Antibody variants against a YCII-related domain-containing protein

Let us begin with the surface that the antibody covered. The target was a YCII-related domain-containing protein from Actinomycetes, and the site ran along a helix, hydrophobic and rich in methionine at one end and more polar at the other. From there it spread onto neighbouring strands and loops. Every structure and every effect on binding described here was computed, and none was measured.

The target had this sequence: MRYLVTLKVTAQPDGPPPADLMDAIMKLGQEATESGSLLDTGGLAPSSEGARVEISGGRLIVSDGPFAEAKEMISYALYEVRSKEEAVEWASRFVRLHRDLWPGWEGEADVLRLFGPADFAPPA

The starting binder was an antibody Fv: VH: EVQLVQSGAEVKKPGASVKVSCKASGYTFAGYRMHWVRQAPGQGLEWIGGIKPSNRETFYRRKFQGRVTMTADTSTSTVYMELSSLRSEDTAVYYCARGDVFFPNVLAYWGQGTLVTVSS VL: DVQVTQSPSSLSASVGDRVTITCRSSQSLKSTLGFNLLSWYLHKPGKAPQLLIYEASIRASGVPDRFSGSGSGTDFTLTISSLQPEDFATYYCQQGYGSPITFGQGTKVEIK

Folding the sequences together gives this model.
Amino acid sequence: MRYLVTLKVTAQPDGPPPADLMDAIMKLGQEATESGSLLDTGGLAPSSEGARVEISGGRLIVSDGPFAEAKEMISYALYEVRSKEEAVEWASRFVRLHRDLWPGWEGEADVLRLFGPADFAPPA
Amino acid sequence: EVQLVQSGAEVKKPGASVKVSCKASGYTFAGYRMHWVRQAPGQGLEWIGGIKPSNRETFYRRKFQGRVTMTADTSTSTVYMELSSLRSEDTAVYYCARGDVFFPNVLAYWGQGTLVTVSS
Amino acid sequence: DVQVTQSPSSLSASVGDRVTITCRSSQSLKSTLGFNLLSWYLHKPGKAPQLLIYEASIRASGVPDRFSGSGSGTDFTLTISSLQPEDFATYYCQQGYGSPITFGQGTKVEIK
């Protein structure tokens, strides 16, 4: 099963990320990849570099960022795991590293089931 | 242990093509971006491009677009870089280098380098 | 394109000297996660480049503690606190924030 995990940061301490946090993040990414669980990940530019396309009242509206939201999505990870609980554990390990090693950091990871081609294939 | 082993030195004439290989071992090949960097004699390091082997997504520096092709063979854990329409200024040592998962542009592991000489 | 410029282009130093190399980026290298996406490499003739510092200040595995990195945003510094004989090499900064990845022009550290 595939899960998309999106990260949002709501409070980030001043100064650079601690070195021990950076080392732990690098090692977690390596572990997740070597186990076959992490398929893809990426960082997003700030919403100030983005745009929104919407239909409102039948009208196409294109607006530049930044978006007026309290929580900005800053990264994503795509997991191939056996259950939602496994994806939650990977996401939990990531956010706990920030809690434990970077005091004052606040954020959240949404864990969302992603349907791929295999989920729509006919049974064999 | 992570190892990147490149193909041997090449001598080419102007206008020819060269294909350099980089065989990876000691890690999950598909999960890490591979980069190519060169150094011409007396010059600094120059990034050429990269490839993500899992989906074969490529990223080329604009000056090489149209002349460079990067491919990956997951069955042999090998990345290839082909550079066409060679000129004398393409004479350089060519390196493959592996990125990391969360830091895809941090190049901790390098191949030994491949000297490509372009001369008439 | 994001450009990085090193200073000086070369320097002469003796064993035991403190050496400082600067790198300036044409734009901020700070990611949305707060990471400063700048790395430092050591390169000797006939050898592959060696990663020294990543995320501006974090030593790569096996790198001696005489190497340190600092800086944020656009201005970064590599410091060698006490130069050793094996440290005579060319040093490159590298931004990993944008595509294309770019290297500084290099700083050659030579024996005085």

I will mark heavy-chain residues with H: and light-chain residues with L:, leaving target residues without a prefix. Numbers run sequentially along each chain and do not follow an antibody numbering scheme.

In the starting model, the third heavy-chain loop, CDR-H3, lay across the helix with H:D100, H:V101, H:F102 and H:F103. CDR-H1 met the polar end at T33 and E34, and H:K52 in CDR-H2 formed a salt bridge with D40. The light chain covered the region around M22 and reached over to L44, A45, P46 and I74. Each candidate was made from the best design so far and compared with it.

1. We started with L:I58T, in CDR-L2, and computed binding went up sharply. The isoleucine had rested against A19 and M22, near the beginning of the helix, and the threonine rested against the same residues. Threonine keeps the branched shape but is smaller and carries a hydroxyl, so it may have suited a partly exposed position better. That is only an inference, because the contacts did not explain so large a gain. The swap was carried forward.

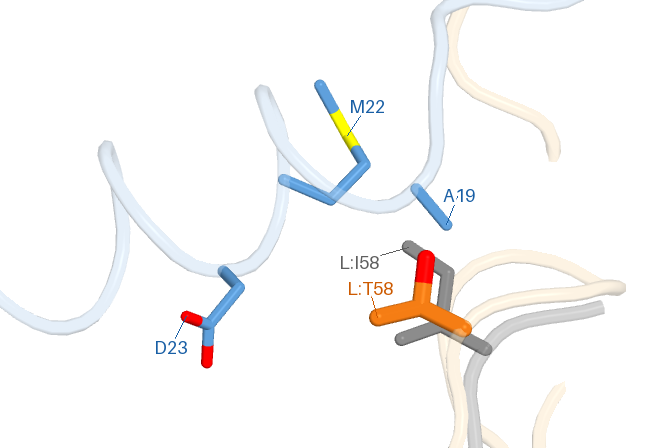
The swap L:I58T, with the old side chain in gray, the new one in orange, and target residues A19, M22 and D23 in blue. The close-ups each come from a single predicted structure, whose polar contacts are dashed; a bond that most other predictions lack is treated as absent in the text.

2. With H:R98P, at the base of CDR-H3, computed binding went down a long way. The arginine had only grazed Q30, and the proline variant could not be placed reliably on the target, so we had no new contacts to read. An arginine here often supports the shape of the loop, whereas proline restricts the backbone and lacks an amide hydrogen. The damage was probably to the loop itself, and arginine stayed.

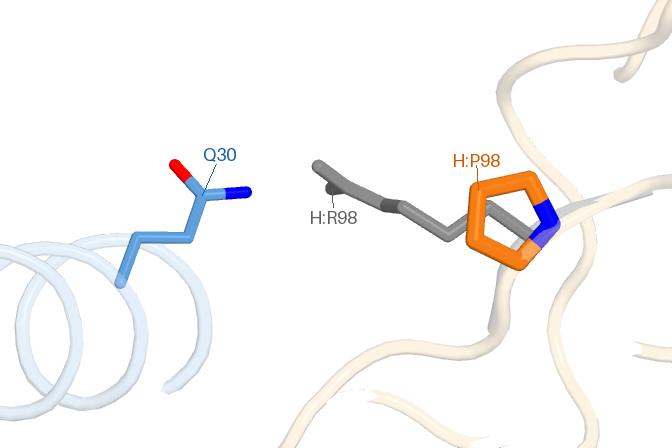
The swap H:R98P, laid onto the earlier design's pose, beside target residue Q30.

3. The swap L:F35I, in CDR-L1, left computed binding about where it was. Like the phenylalanine, the isoleucine lay against P17 and M22, although nearby L:E55 lost its contact with M22. A branched hydrophobic side chain could apparently stand in for the ring on this nonpolar patch. It brought no advantage, and the swap was not kept.

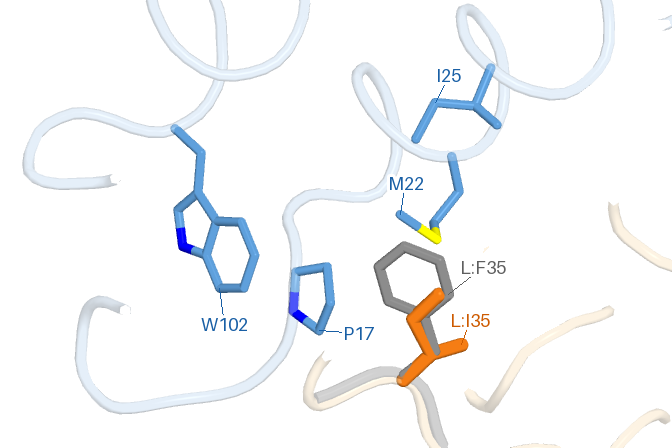
The swap L:F35I with target residues P17, M22, I25 and W102.

4. Next came H:S54R, in CDR-H2, and computed binding went up. The serine had made no lasting contact with the target. The arginine reached the strand residue L39, lay along it and formed a hydrogen bond with its backbone. Notice that the new partner was uncharged: the likely benefit was a side chain long enough to span the gap and donate a hydrogen bond at its tip. This candidate, carrying L:I58T/H:S54R, became the best design so far.

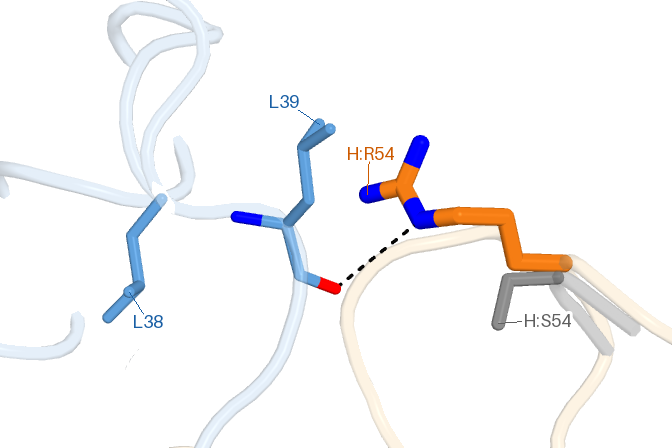
The swap H:S54R with target residues L38 and L39.

5. In CDR-H3, H:D100P sent computed binding down steeply. The aspartate had sat against M26 and Q30 and formed a hydrogen bond with Q30, while the proline kept only M26. The changes spread further: H:F103 and L:F35 both lost I25, which L:F35 had by then come to touch, and L:T58 lost A19, although L:E55 gained P17. That pattern suggested a shifted interface on top of the missing hydrogen bond. The aspartate was retained.

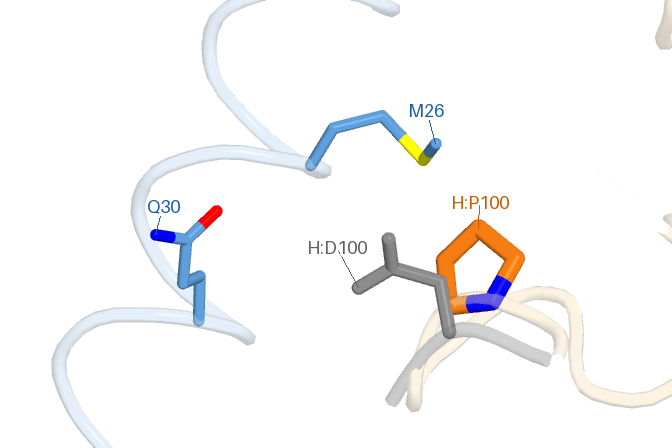
The swap H:D100P with target residues M26 and Q30.

6. At the same position, H:D100N also brought computed binding far down. Asparagine is almost the same size as aspartate, yet it too held M26 and lost Q30, hydrogen bond included, and L:F35 again lost I25. So the rigidity of proline could not be the whole story at this position. Both swaps removed the carboxylate, which suggested that this charged group and its bond to Q30 helped seat the loop on the helix. The best design so far was unchanged.

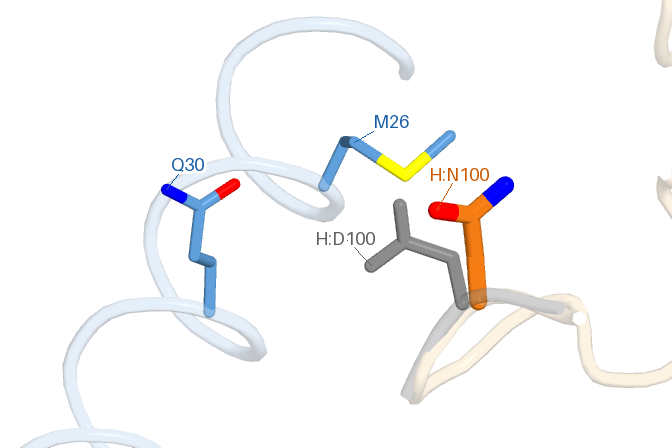
The swap H:D100N with target residues M26 and Q30.

7. Adding a methyl group to CDR-L1 through L:G34A made no real difference to computed binding. The glycine had been only marginally in contact with Q12 and P17, while the alanine settled against the loop residues Q12 and W102. There seemed to be room for a small side chain, but new contacts did not amount to a predicted gain. Glycine remained.

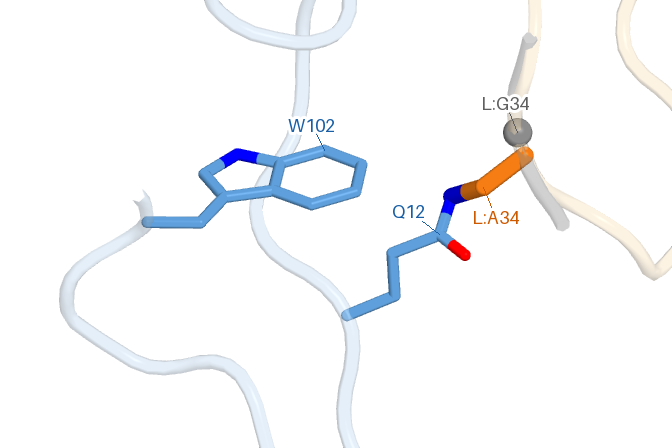
The swap L:G34A with target residues Q12 and W102.

8. After H:T28K, in CDR-H1, computed binding held steady. The threonine had formed hydrogen bonds to E34 through both its backbone and its side chain. The lysine kept the backbone bond and leaned against E34, and elsewhere L:F35 lost I25. You might expect a lysine beside a glutamate to form a salt bridge, but none appeared. The threonine hydroxyl looked replaceable, though with nothing gained the swap was set aside.

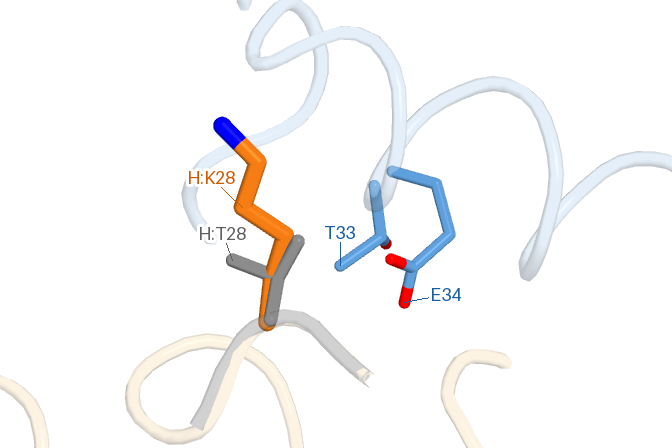
The swap H:T28K with target residues T33 and E34.

9. The candidate with H:F103Y, in CDR-H3, came out about level in computed binding. Its ring covered M22, I25 and M26 as the phenylalanine had, and the added hydroxyl formed a hydrogen bond with the backbone of M22. A hydroxyl has to give up water to enter an interface, and the new bond may simply have repaid that cost. Phenylalanine stayed in place.

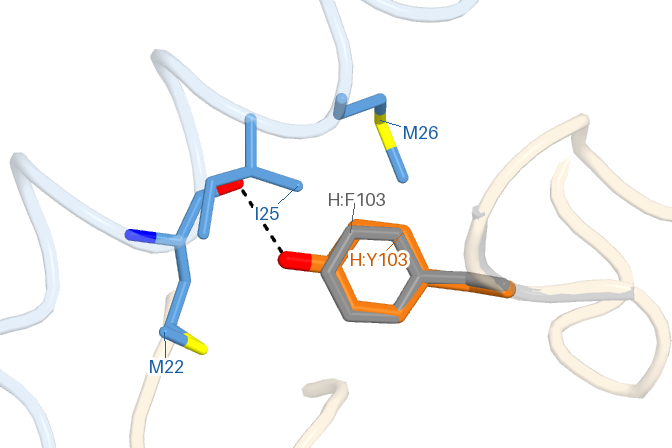
The swap H:F103Y with target residues M22, I25 and M26.

10. Back in CDR-L1, L:F35L left computed binding essentially unchanged. In the best design so far, the phenylalanine touched P17, M22 and I25; the leucine kept P17 and M22 but fell short of I25. As with isoleucine, a smaller hydrophobic side chain seemed adequate here, and the swap was not carried forward.

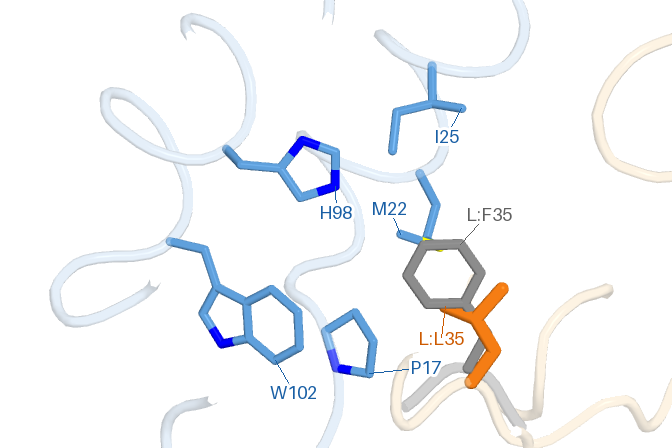
The swap L:F35L with target residues P17, M22, I25, H98 and W102.

11. With L:F35W at that same position, computed binding went up. The tryptophan met P17, M22 and I25, just as the phenylalanine had, so no new partner explained the gain. Its broader ring system may have covered this hydrophobic patch more completely. Since isoleucine and leucine had both matched phenylalanine, there was no smooth trend with size, and only the largest side chain stood out. The best design so far now carried L:I58T/H:S54R/L:F35W.

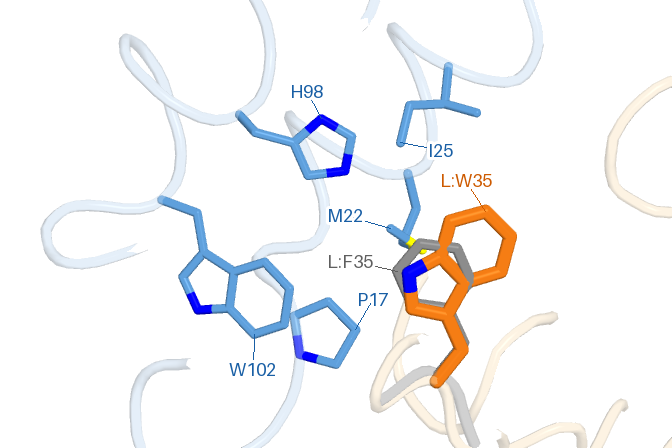
The swap L:F35W with target residues P17, M22, I25, H98 and W102.

12. Elsewhere in that loop, L:T32F hardly moved computed binding. The threonine had formed a hydrogen bond with the backbone of L44 and touched A45, P46 and I74. The phenylalanine gave up the bond and I74 but stayed against A45 and P46. Aromatic rings often sit well on proline, which may have offset the losses. Threonine was retained.

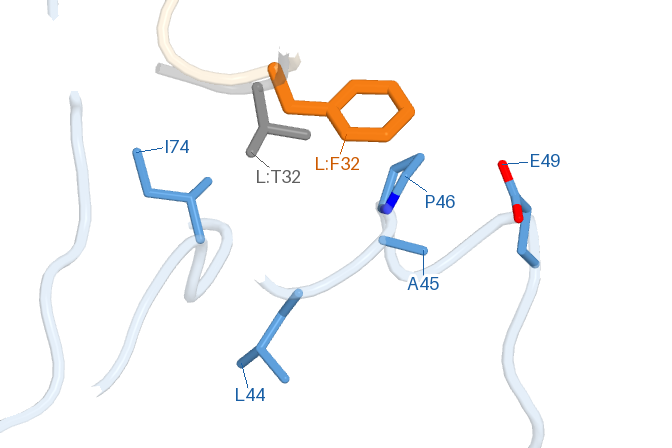
The swap L:T32F with target residues L44, A45, P46, E49 and I74.

13. When H:G31R was made in CDR-H1, computed binding went down. The glycine had only brushed T33, whereas the arginine lay against T33 and L39 and formed a hydrogen bond with the L39 backbone. But consider its neighbours: H:K52 lost its salt bridge with D40, and H:R54 no longer lay along L39. The new arginine probably competed for a place that was already occupied, crowding positive charges together. The swap was dropped.

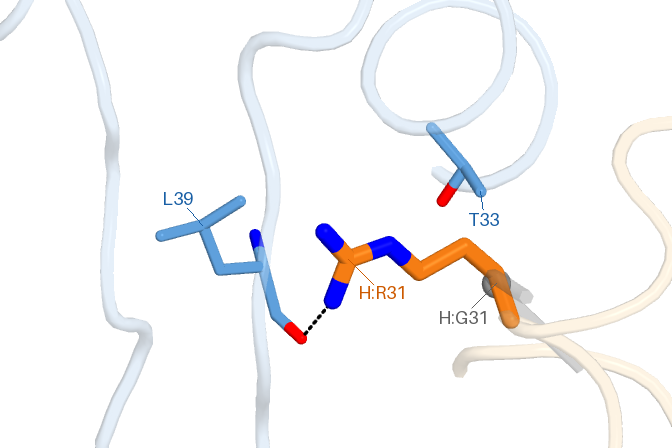
The swap H:G31R with target residues T33 and L39.

14. The swap L:L33S, in CDR-L1, gave much the same computed binding as before. The leucine had rested on the strand residue I74, while the serine only skimmed Q12, I74 and W102. Losing that hydrophobic contact had no evident cost, so it probably contributed little. Leucine stayed.

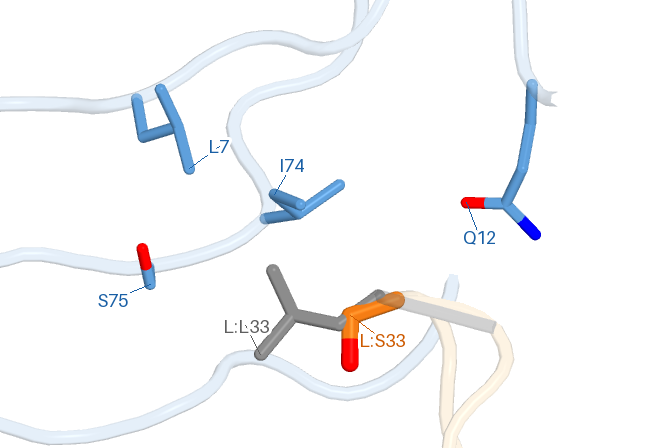
The swap L:L33S with target residues L7, Q12, I74 and S75.

15. For H:Y27W, in CDR-H1, computed binding was again flat. The tyrosine had scarcely reached E34, and the tryptophan did no more. A larger ring presumably had little to offer at a position so loosely engaged with the target, and it was not kept.

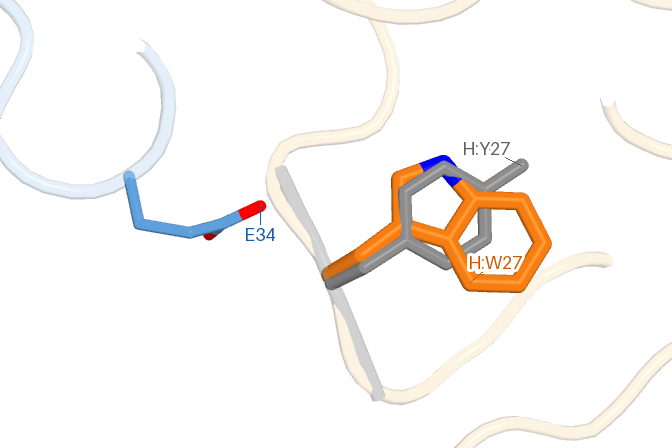
The swap H:Y27W with target residue E34.

16. Returning to CDR-L1 with L:T32Y, we saw no clear change in computed binding. The tyrosine lost the threonine's hydrogen bond to the L44 backbone and its contact with I74. In exchange, it lay across L44, A45 and P46 and formed a hydrogen bond with E49. As with phenylalanine, this looked like an even trade, and threonine remained.

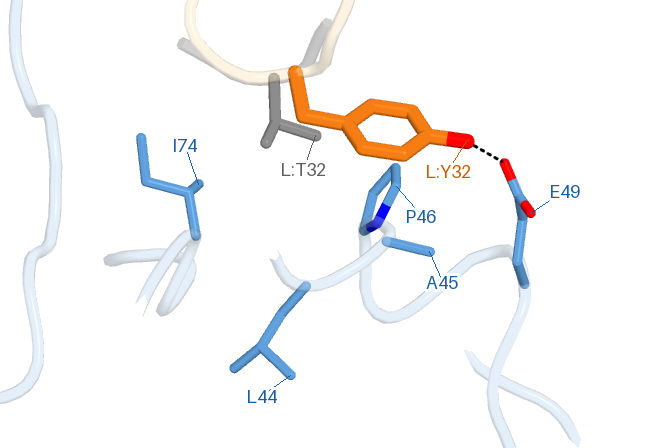
The swap L:T32Y with target residues L44, A45, P46, E49 and I74.

17. With H:T28N, in CDR-H1, computed binding stayed about the same. The asparagine kept the bond from its own backbone to E34 and rested against that residue, but the side-chain bond to E34 gave way to one with the backbone of T33. Across the interface, the framework residue L:Y54 gained a hydrogen bond to the backbone of M22. Threonine, lysine and asparagine all shared the backbone bond to E34, which may be why they fared alike. The swap was not adopted.

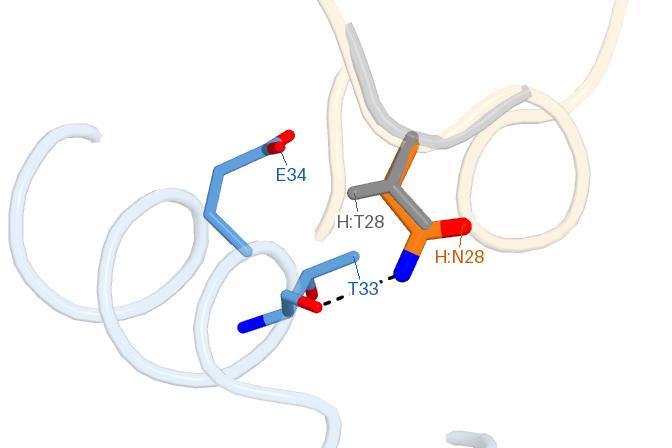
The swap H:T28N with target residues T33 and E34.

The best design overall was therefore candidate 11, with L:I58T/H:S54R/L:F35W. Its computed binding was far above that of the starting antibody, and its interface was predicted with confidence.

Its sequence was: VH: EVQLVQSGAEVKKPGASVKVSCKASGYTFAGYRMHWVRQAPGQGLEWIGGIKPRNRETFYRRKFQGRVTMTADTSTSTVYMELSSLRSEDTAVYYCARGDVFFPNVLAYWGQGTLVTVSS VL: DVQVTQSPSSLSASVGDRVTITCRSSQSLKSTLGWNLLSWYLHKPGKAPQLLIYEASTRASGVPDRFSGSGSGTDFTLTISSLQPEDFATYYCQQGYGSPITFGQGTKVEIK

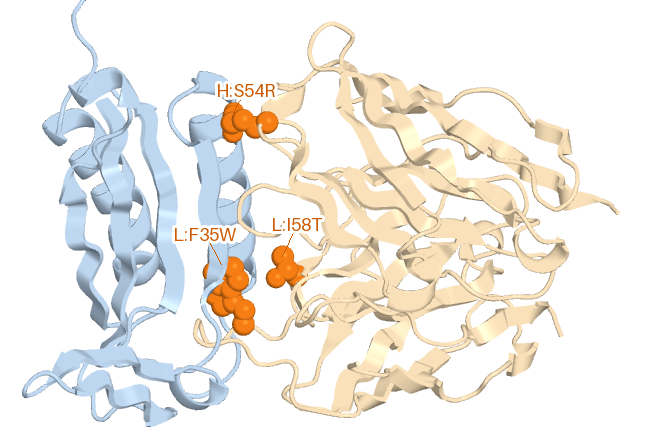
The whole final complex, with the target in pale blue, the binder in pale orange, and the side chains that differ from the start as orange spheres.

So what did this target want from a binder? At the centre, the predictions favored CDR-H3 seated on the helix, with aspartate at H:100 bonded to Q30. Hydrophobic residues followed it: H:V101 against G29, T33 and L38, H:F102 reaching from I25 to T41 and F94, and either phenylalanine or tyrosine at H:103 over M22, I25 and M26. H:V101 and H:F102 were never varied, so their importance was inferred from contacts alone.

Around that centre, the predictions favored tryptophan at L:35 on the patch formed by P17, M22 and I25, and strongly preferred threonine to isoleucine at L:58 beside A19 and M22. On the strand, they favored a long hydrogen-bond donor, arginine, at H:54 reaching the L39 backbone, with H:K52 paired to D40. Positions H:27, H:28, L:32, L:33 and L:34 tolerated the swaps tried without rewarding them.

What the predictions argued against was proline in place of H:R98, removal of the carboxylate at H:100, and an arginine at H:31 where CDR-H2 already engaged L39 and D40.